# Recognition of a DUF3617 protein by a minibinder

A methionine on one strand of the target, a DUF3617 domain-containing protein from Henriciella, lay against both helices of a 92-residue minibinder. It belonged to a broad, largely nonpolar site. All structures were computed, as was every judgment of whether an edit strengthened, weakened or preserved binding; nothing was measured.

Target sequence: MRLKTLAAATALTLFLGGTAAAQGLSVQPGEWRTESRMTGTMQAQGMSMNLPGQTHSSTQCISEEDATFSPDQLAEDGCTTSNVQSTDDSISFDLTCTQQGATINGSMKVSASDGGKTVDGTMNLNGSVPGGGKLDMKGDFSGSHVGACSS

Starting binder: NKKKTFINIILKLIKVLFKFLKTFQKFLEKVEKIMKKNPDFEIDEGQFNFDFDDFKHHHHHHHDHKKVEEEIMKEMEKMFKEMQKNFNKVMQ

Predicted complex (target, then binder):
């Protein structure tokens, strides 16, 4: 049995069988508390500026239907993903998004731990606009399962 | 129907980034107009530095262009206020 043949059969089975469990990251459904942060820099025409440093906290209810993250869920107008790599408890990928002349490129990684009760994610993004403006951004988020959904 | 997954956080961060890029582009367009009205004015490397988190800024001053530099700094301040508003709105 060759690894190439096994990998091809596995990929074909996932494509034909309609299961995406091997291509996503699963978490425990329920009530989650999350935090996110963004930092970075902007540059143009001899100017150098820090991006607004921002943090945000929220809670949200994650249903069983929504408990699996897949990068193809980022398919908004102008976004594509590539170089998807996954393990049992992590997923990483590259992305490119374009909107009205602005282009964002970068990469993301999301990891789950504690049996799917904790997540951490990071992103490194680069953006550009017509006229030579450039933006470099780092974002991260984290979350933990805190119990059953309150409704 | 609004999905309640971690994808929502990522999508919000991407949306914030596009709004930042759009706001930055508007600022650059305003700087271009200011520069066209003042053809002897040039921006040197490192002339304008601004730290959004503590509202510090640093620039190398040219005596004959103080009003032009102040106008650019005013537009920069407007840009960062708009960026803060956009972040709060999207992440809420």
């Amino acid at each position: 049995m060759r690894l190439k043949t096994l990998a091809a059969a596995t990929a074909l089975t996932l494509f034909l069988g309609g299961t995406a469990a091997a291509q996503g990251l699963s978490v425990q459904p329920g009530e989650w508390r999350t935090e996110s942060r963004m930092t970075g820099t902007m540059q143009a025409q001899g100017m150098s500026m820090n991006l607004p440093g921002q943090t945000h906290s929220s809670t949200q209810c994650i249903s069983e239907e929504d408990a699996t993250f897949s990068p193809d869920q980022l398919a908004e107008d102008g976004c594509t993903t590539s170089n998807v790599q996954s393990t049992d408890d992590s997923i990483s990928f590259d992305l490119t998004c374009t909107q009205q002349g602005a282009t964002i490129n970068g990469s993301m990684k999301v990891s789950a731990s504690d049996g799917g009760k904790t997540v951490d994610g990071t992103m490194n993004l680069n953006g550009s606009v017509p006229g030579g403006g450039k933006l470099d951004m780092k974002g991260d988020f984290s979350g933990s399962h805190v119990g059953a959904c309150s409704s | 129907n609004k999905k309640k997954t971690f994808i929502n956080i990522i999508l919000k961060l991407i949306k914030v980034l596009f709004k930042f890029l759009k706001t930055f582009q508007k600022f650059l367009e305003k700087v271009e107009k200011i520069m066209k009205k003042n053809p002897d004015f040039e921006i040197d490397e490192g002339q304008f530095n601004f730290d959004f988190d503590d509202f510090k800024h640093h620039h190398h001053h040219h005596h004959d262009h103080k009003k032009v530099e102040e106008e650019i700094m005013k537009e920069m301040e407007k840009m960062f206020k708009e960026m803060q508003k956009n972040f709060n709105k999207v992440m809420q």

That methionine was Met49. The binder's first helix lay across the target's strands, a short binder strand paired with target Ser48 and Asn50, and the second helix reached from target Met49 to His56. Each step edited the working design, the best found so far.

## The strand pairing and neighboring helices

In step 1, with Q47D present, predicted binding appeared unaffected. The binder's loop glutamine had only grazed target Gly46, and aspartate found no lasting partner. A backbone hydrogen bond between binder Gly46 and target Gly46 also disappeared.

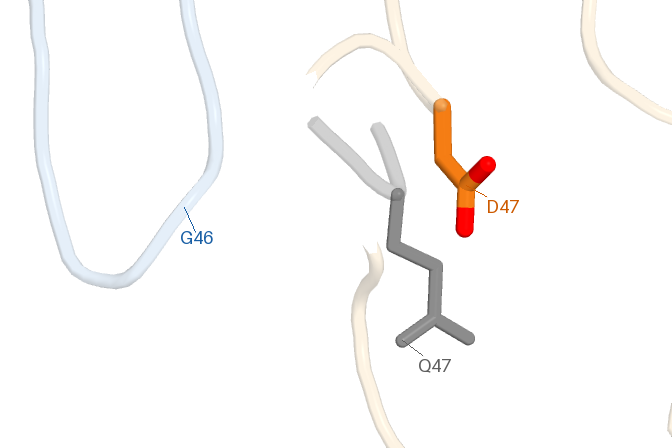
Q47D near target Gly46, with the old side chain gray, the new one orange and the target blue. Only one of the repeated predictions is pictured each time, with dashes for its possible hydrogen bonds; some don't hold up in repeat predictions, and the text doesn't count them.

Introduced in step 2, F6L+I10A+F50Y+Q84H had no effect on predicted binding. Binder Leu6 exchanged a pocket including target Trp32 and Val119 for Phe69, while Ala10 reached only target Met108 and Met123. New packing farther along the first helix may have compensated for these smaller side chains.

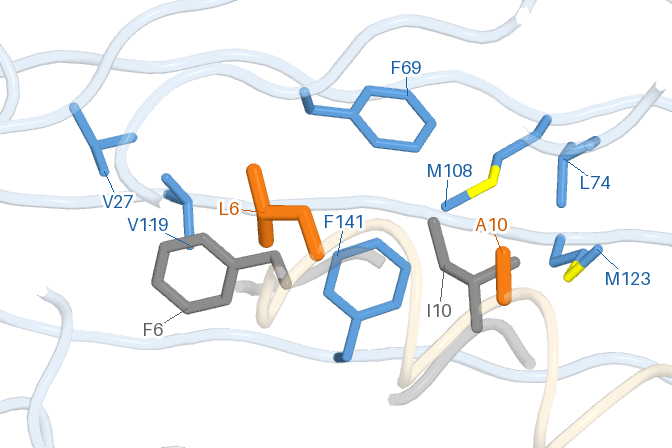
F6L+I10A among target Phe69, Met108, Val119 and Met123.

Step 3 tested L11W+F48D+F80H+Q84Y, and the computed verdict was neutral. Binder Trp11 extended to target Glu76 and Cys79, and Tyr84 rested on target Gln54. Meanwhile, binder His80 retained only target Pro52, and Asp48 let go of target Met47 and Ser48. Binder Phe52 took over those last two contacts, possibly cushioning the loss.

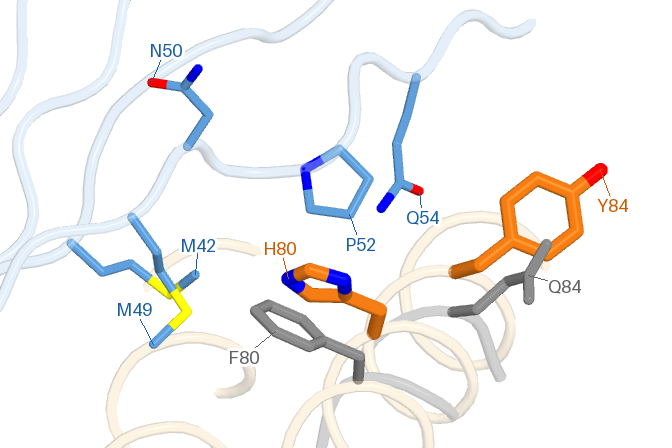
F80H+Q84Y beside target Met42, Met49, Pro52 and Gln54.

For this binder, F80L in step 4 was predicted to be binding-neutral. The second-helix phenylalanine had covered target Met42, Met49 and Pro52, whereas leucine merely brushed Met42. The ring thus seemed dispensable despite its packing.

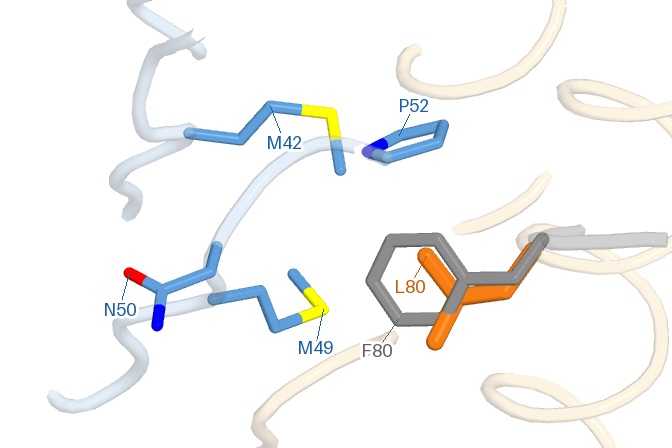
F80L opposite target Met42, Met49 and Pro52.

## The helical faces

Step 5, L11K, came down to no expected change in binding. Leucine in the first helix had touched target Leu74; lysine instead formed salt bridges with target Glu76 and Asp77. This border between nonpolar and acidic surface apparently accepted either chemistry.

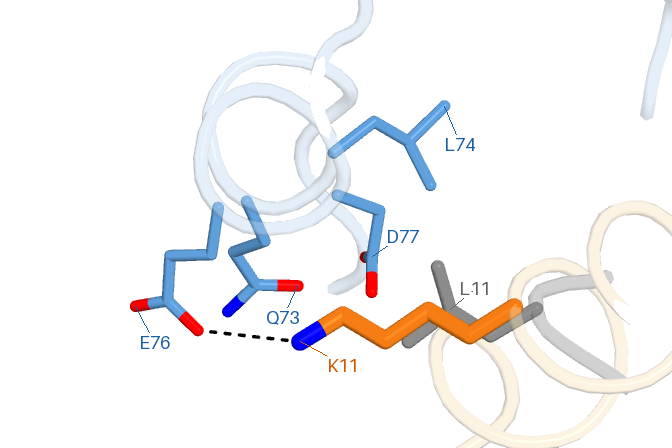
L11K beside target Leu74, Glu76 and Asp77.

In the presence of Q25N, at step 6, modelled binding appeared unchanged. The shorter amide still leaned on target Val129, suggesting that glutamine's extra reach was unnecessary. The hydrogen bond between the two Gly46 backbones again vanished without evident cost.

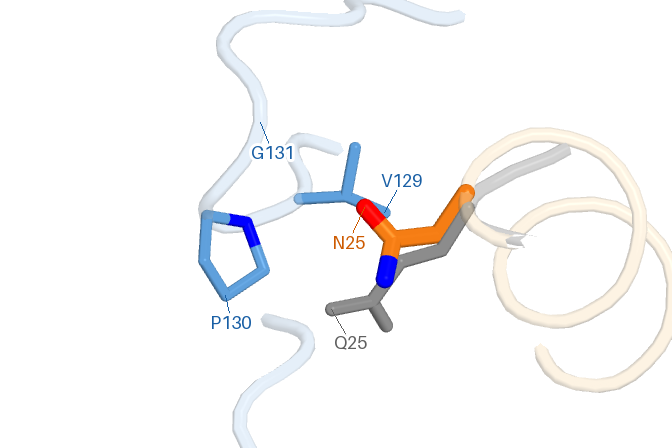
Q25N near target Val129, Pro130 and Gly131.

When introduced in step 7, L17W+M79L+F80L+N88E left predicted binding about the same. Binder Trp17 kept leucine's partners, target Ile104, Leu125, Leu135 and Met137, and added Asn126. In the second helix, Leu79 preserved packing against target Met42 and Met49, Leu80 made only glancing contact, and Glu88 had no stable partner.

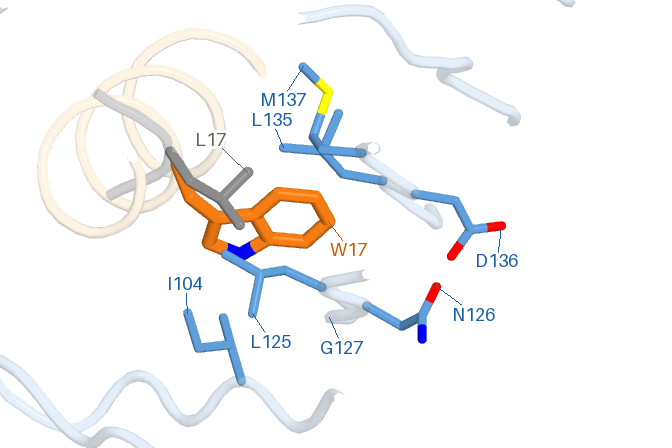
L17W among target Ile104, Leu125, Asn126, Leu135 and Met137.

Step 8 assessed K3H+F50Y+M83F+F87Y, with a neutral computed verdict. Binder Phe83 added target Leu51, and Tyr87 kept the old ring's contacts with target Met38 and Gln54 through His56. Binder Tyr50, however, lost its backbone pairing. The starting sequence remained the working design.

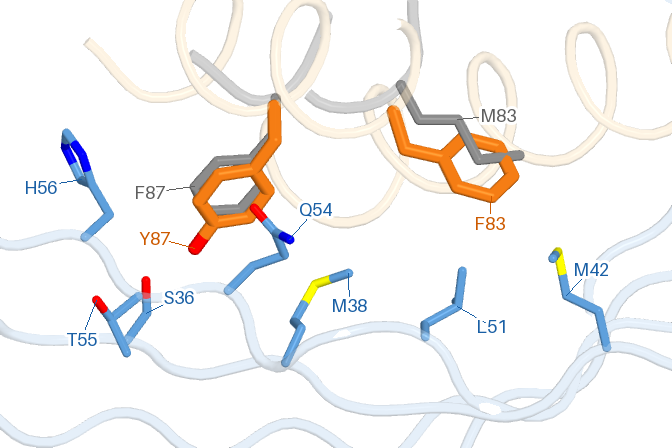
M83F+F87Y against target Met38, Met42, Leu51 and His56.

In step 9, L17A was predicted to help binding, and it entered the working design. Midway along the first helix, alanine retained target Met137 but gave up Ile104, Leu125 and Leu135. The contacts did not explain the gain. Alanine favors helices and might have let this one settle differently, but simple relief of crowding was doubtful, since tryptophan had been tolerated here alongside other edits.

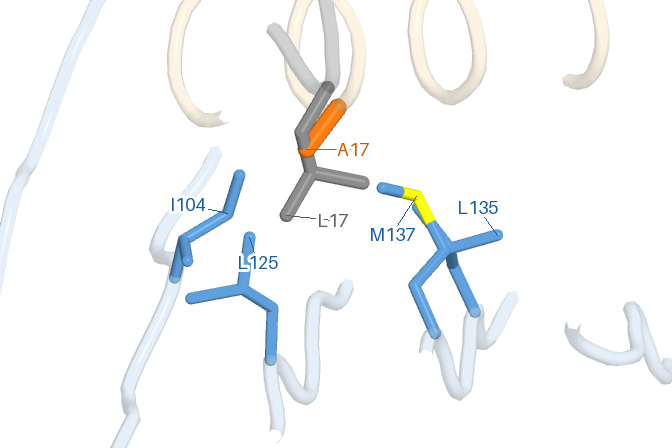
L17A facing target Ile104, Leu125, Leu135 and Met137.

The prediction for Q84S in step 10 was, in short, no change. Serine in the second helix made a hydrogen bond to target Gln54, which glutamine had scarcely reached. Such bonds compete with water, which may explain the lack of benefit.

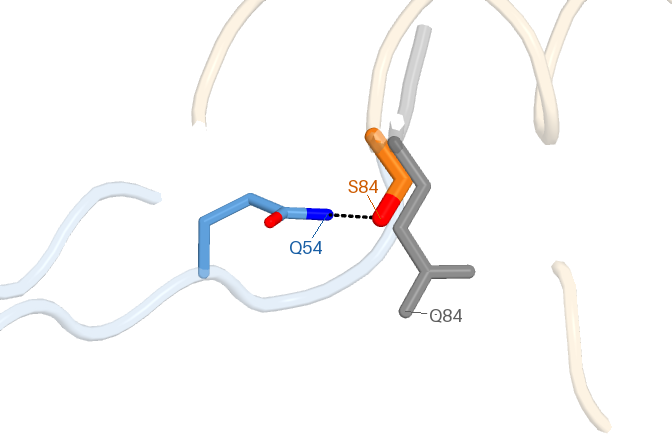
Q84S beside target Gln54.

## The first helix and its leading loop

With F6L alone, in step 11, computed binding appeared unaffected. Phenylalanine had nestled among target Val27, Trp32, Ile62 and Val119; leucine turned to target Phe69 and Phe141. This nonpolar patch seemed to offer more than one acceptable fit.

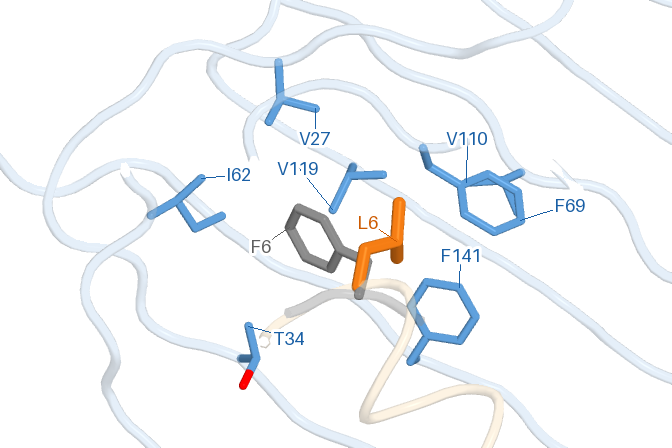
F6L among target Val27, Ile62, Phe69, Val119 and Phe141.

Introducing F6I+L21F+F50W+F80R in step 12 had no appreciable effect on predicted binding. Binder Ile6 found nonpolar partners, Phe21 traded target Ile104 for Ala102, and binder Trp50 added packing against target Met49 and a backbone bond to Ser48. Binder Arg80 lost hold of target Met42 and Met49, so gains and losses may have cancelled.

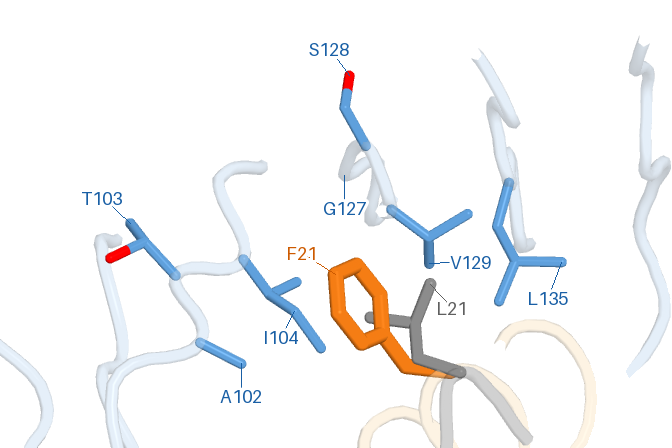
L21F beside target Ala102, Ile104, Val129 and Leu135.

Step 13 tested K4N+I10A+L13M+Q47D, and the computed verdict was a gain; all four edits were carried forward. Binder Lys4 had rested on target Gln73. Asparagine formed a hydrogen bond to the backbone of target Asp66, lay against Thr68 and Phe69, and bonded to Gln73 through its own backbone. Nearby, binder Lys2 and Lys3 gained salt bridges to target Asp66 and Glu76, respectively.

The flexible binder Met13 kept target Met38 and exchanged Met123 for Ser36, Gly139 and Phe141. Binder Ala10 retained only target Met108, while binder Asp47 skimmed target Gly46. I10A and Q47D had both appeared in neutral steps, making loop anchoring and methionine's reach plausible explanations, but no edit's contribution was isolated.

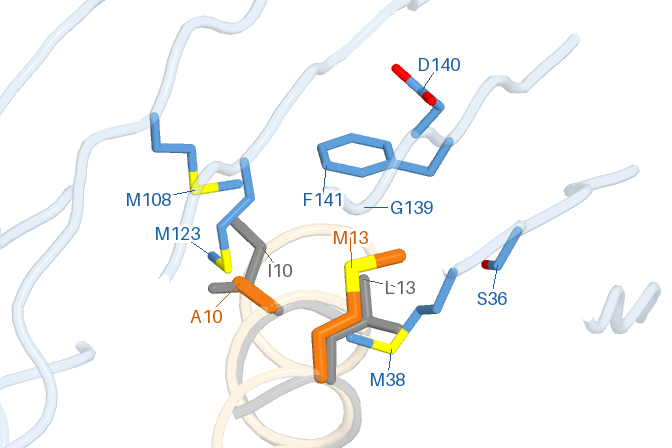
I10A+L13M against target Ser36, Met38, Met108 and Phe141.

## Around target Met38, Met42 and Met49

For the working design, F24H+F50A+M79F+Q84G in step 14 was predicted to hinder binding, and it was not kept. Binder His24 retained target Met42 and Gly133 but lost Gln43 and Met49. Binder Phe79 gained target Met49, while its neighbor Phe80 lost target Met42 and Leu51. Binder Ala50 preserved the strand pairing. A polar ring among methionines, disturbed packing or a helix-weakening glycine could each have contributed.

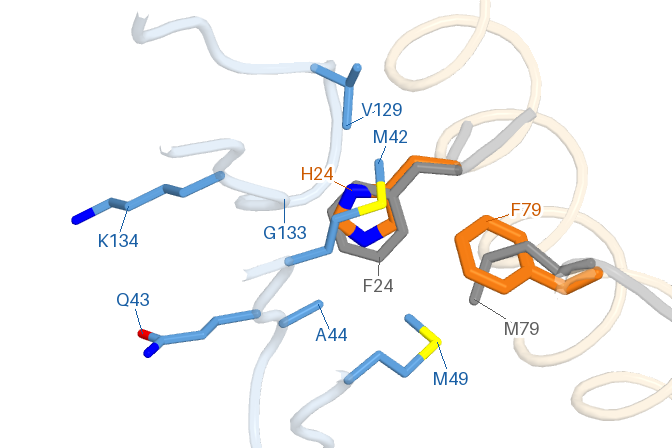
F24H+M79F around target Met42, Gln43, Met49 and Gly133.

Step 15, M13I+F48Y+M76F+F87S, amounted to no expected change, leaving the working design as it was. Binder Ile13 returned to leucine's former partners, target Met38 and Met123, and binder Ser87 kept only target Gln54. Binder Phe76 maintained contact with target Met49. A new backbone bond from binder Tyr48 to target Gly46, with fresh packing along the first helix, may have offset the losses.

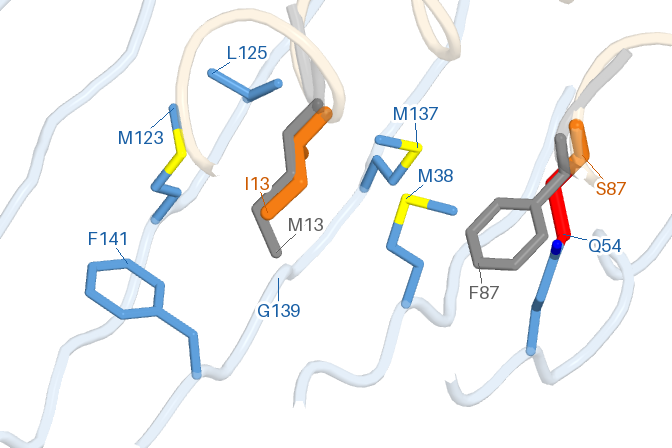
M13I+F87S near target Met38, Gln54, Met123 and Phe141.

## The whole interface

The best design came from step 13 and carried K4N+I10A+L13M+L17A+Q47D. Its predicted binding was far better than that of the start, and its interface was modelled with confidence.

Final binder: NKKNTFINIALKMIKVAFKFLKTFQKFLEKVEKIMKKNPDFEIDEGDFNFDFDDFKHHHHHHHDHKKVEEEIMKEMEKMFKEMQKNFNKVMQ

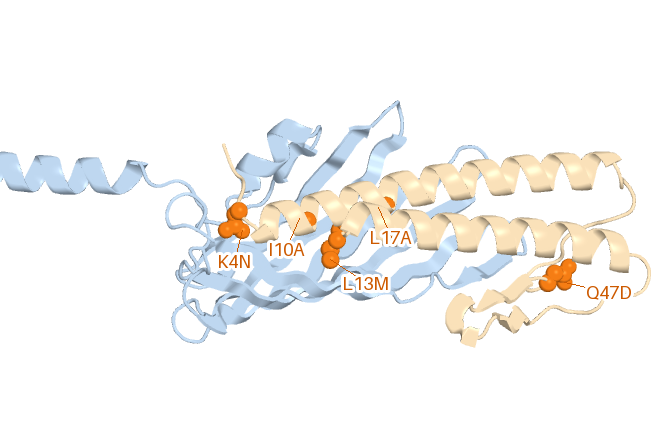
The final complex, with the target pale blue, the binder pale orange and side chains differing from the start as orange spheres.

The predictions favored a long nonpolar helical face, with binder Phe6, Ile7, Ile14, Phe18, Leu21 and Phe24 carrying much of the packing. Alanine was preferred at binder position 17, the only edit to yield a predicted gain alone. Asn4, Ala10, Met13 and Asp47 were favored as a group, with the binder's leading lysines facing acidic target residues. Binder positions 48 and 50 supplied backbone pairing, while methionines and phenylalanines of the second helix covered target Met38, Met42 and Met49.

Binder position 6 accepted other sizable nonpolar side chains, position 11 accepted lysine, and position 80 did not need a ring. Added bulk or a lone new hydrogen bond brought no predicted advantage. What the predictions advised against was the combination of a polar residue at binder position 24, alanine at 50, a ring at 79 and glycine within the second helix, although the share of each remained unresolved.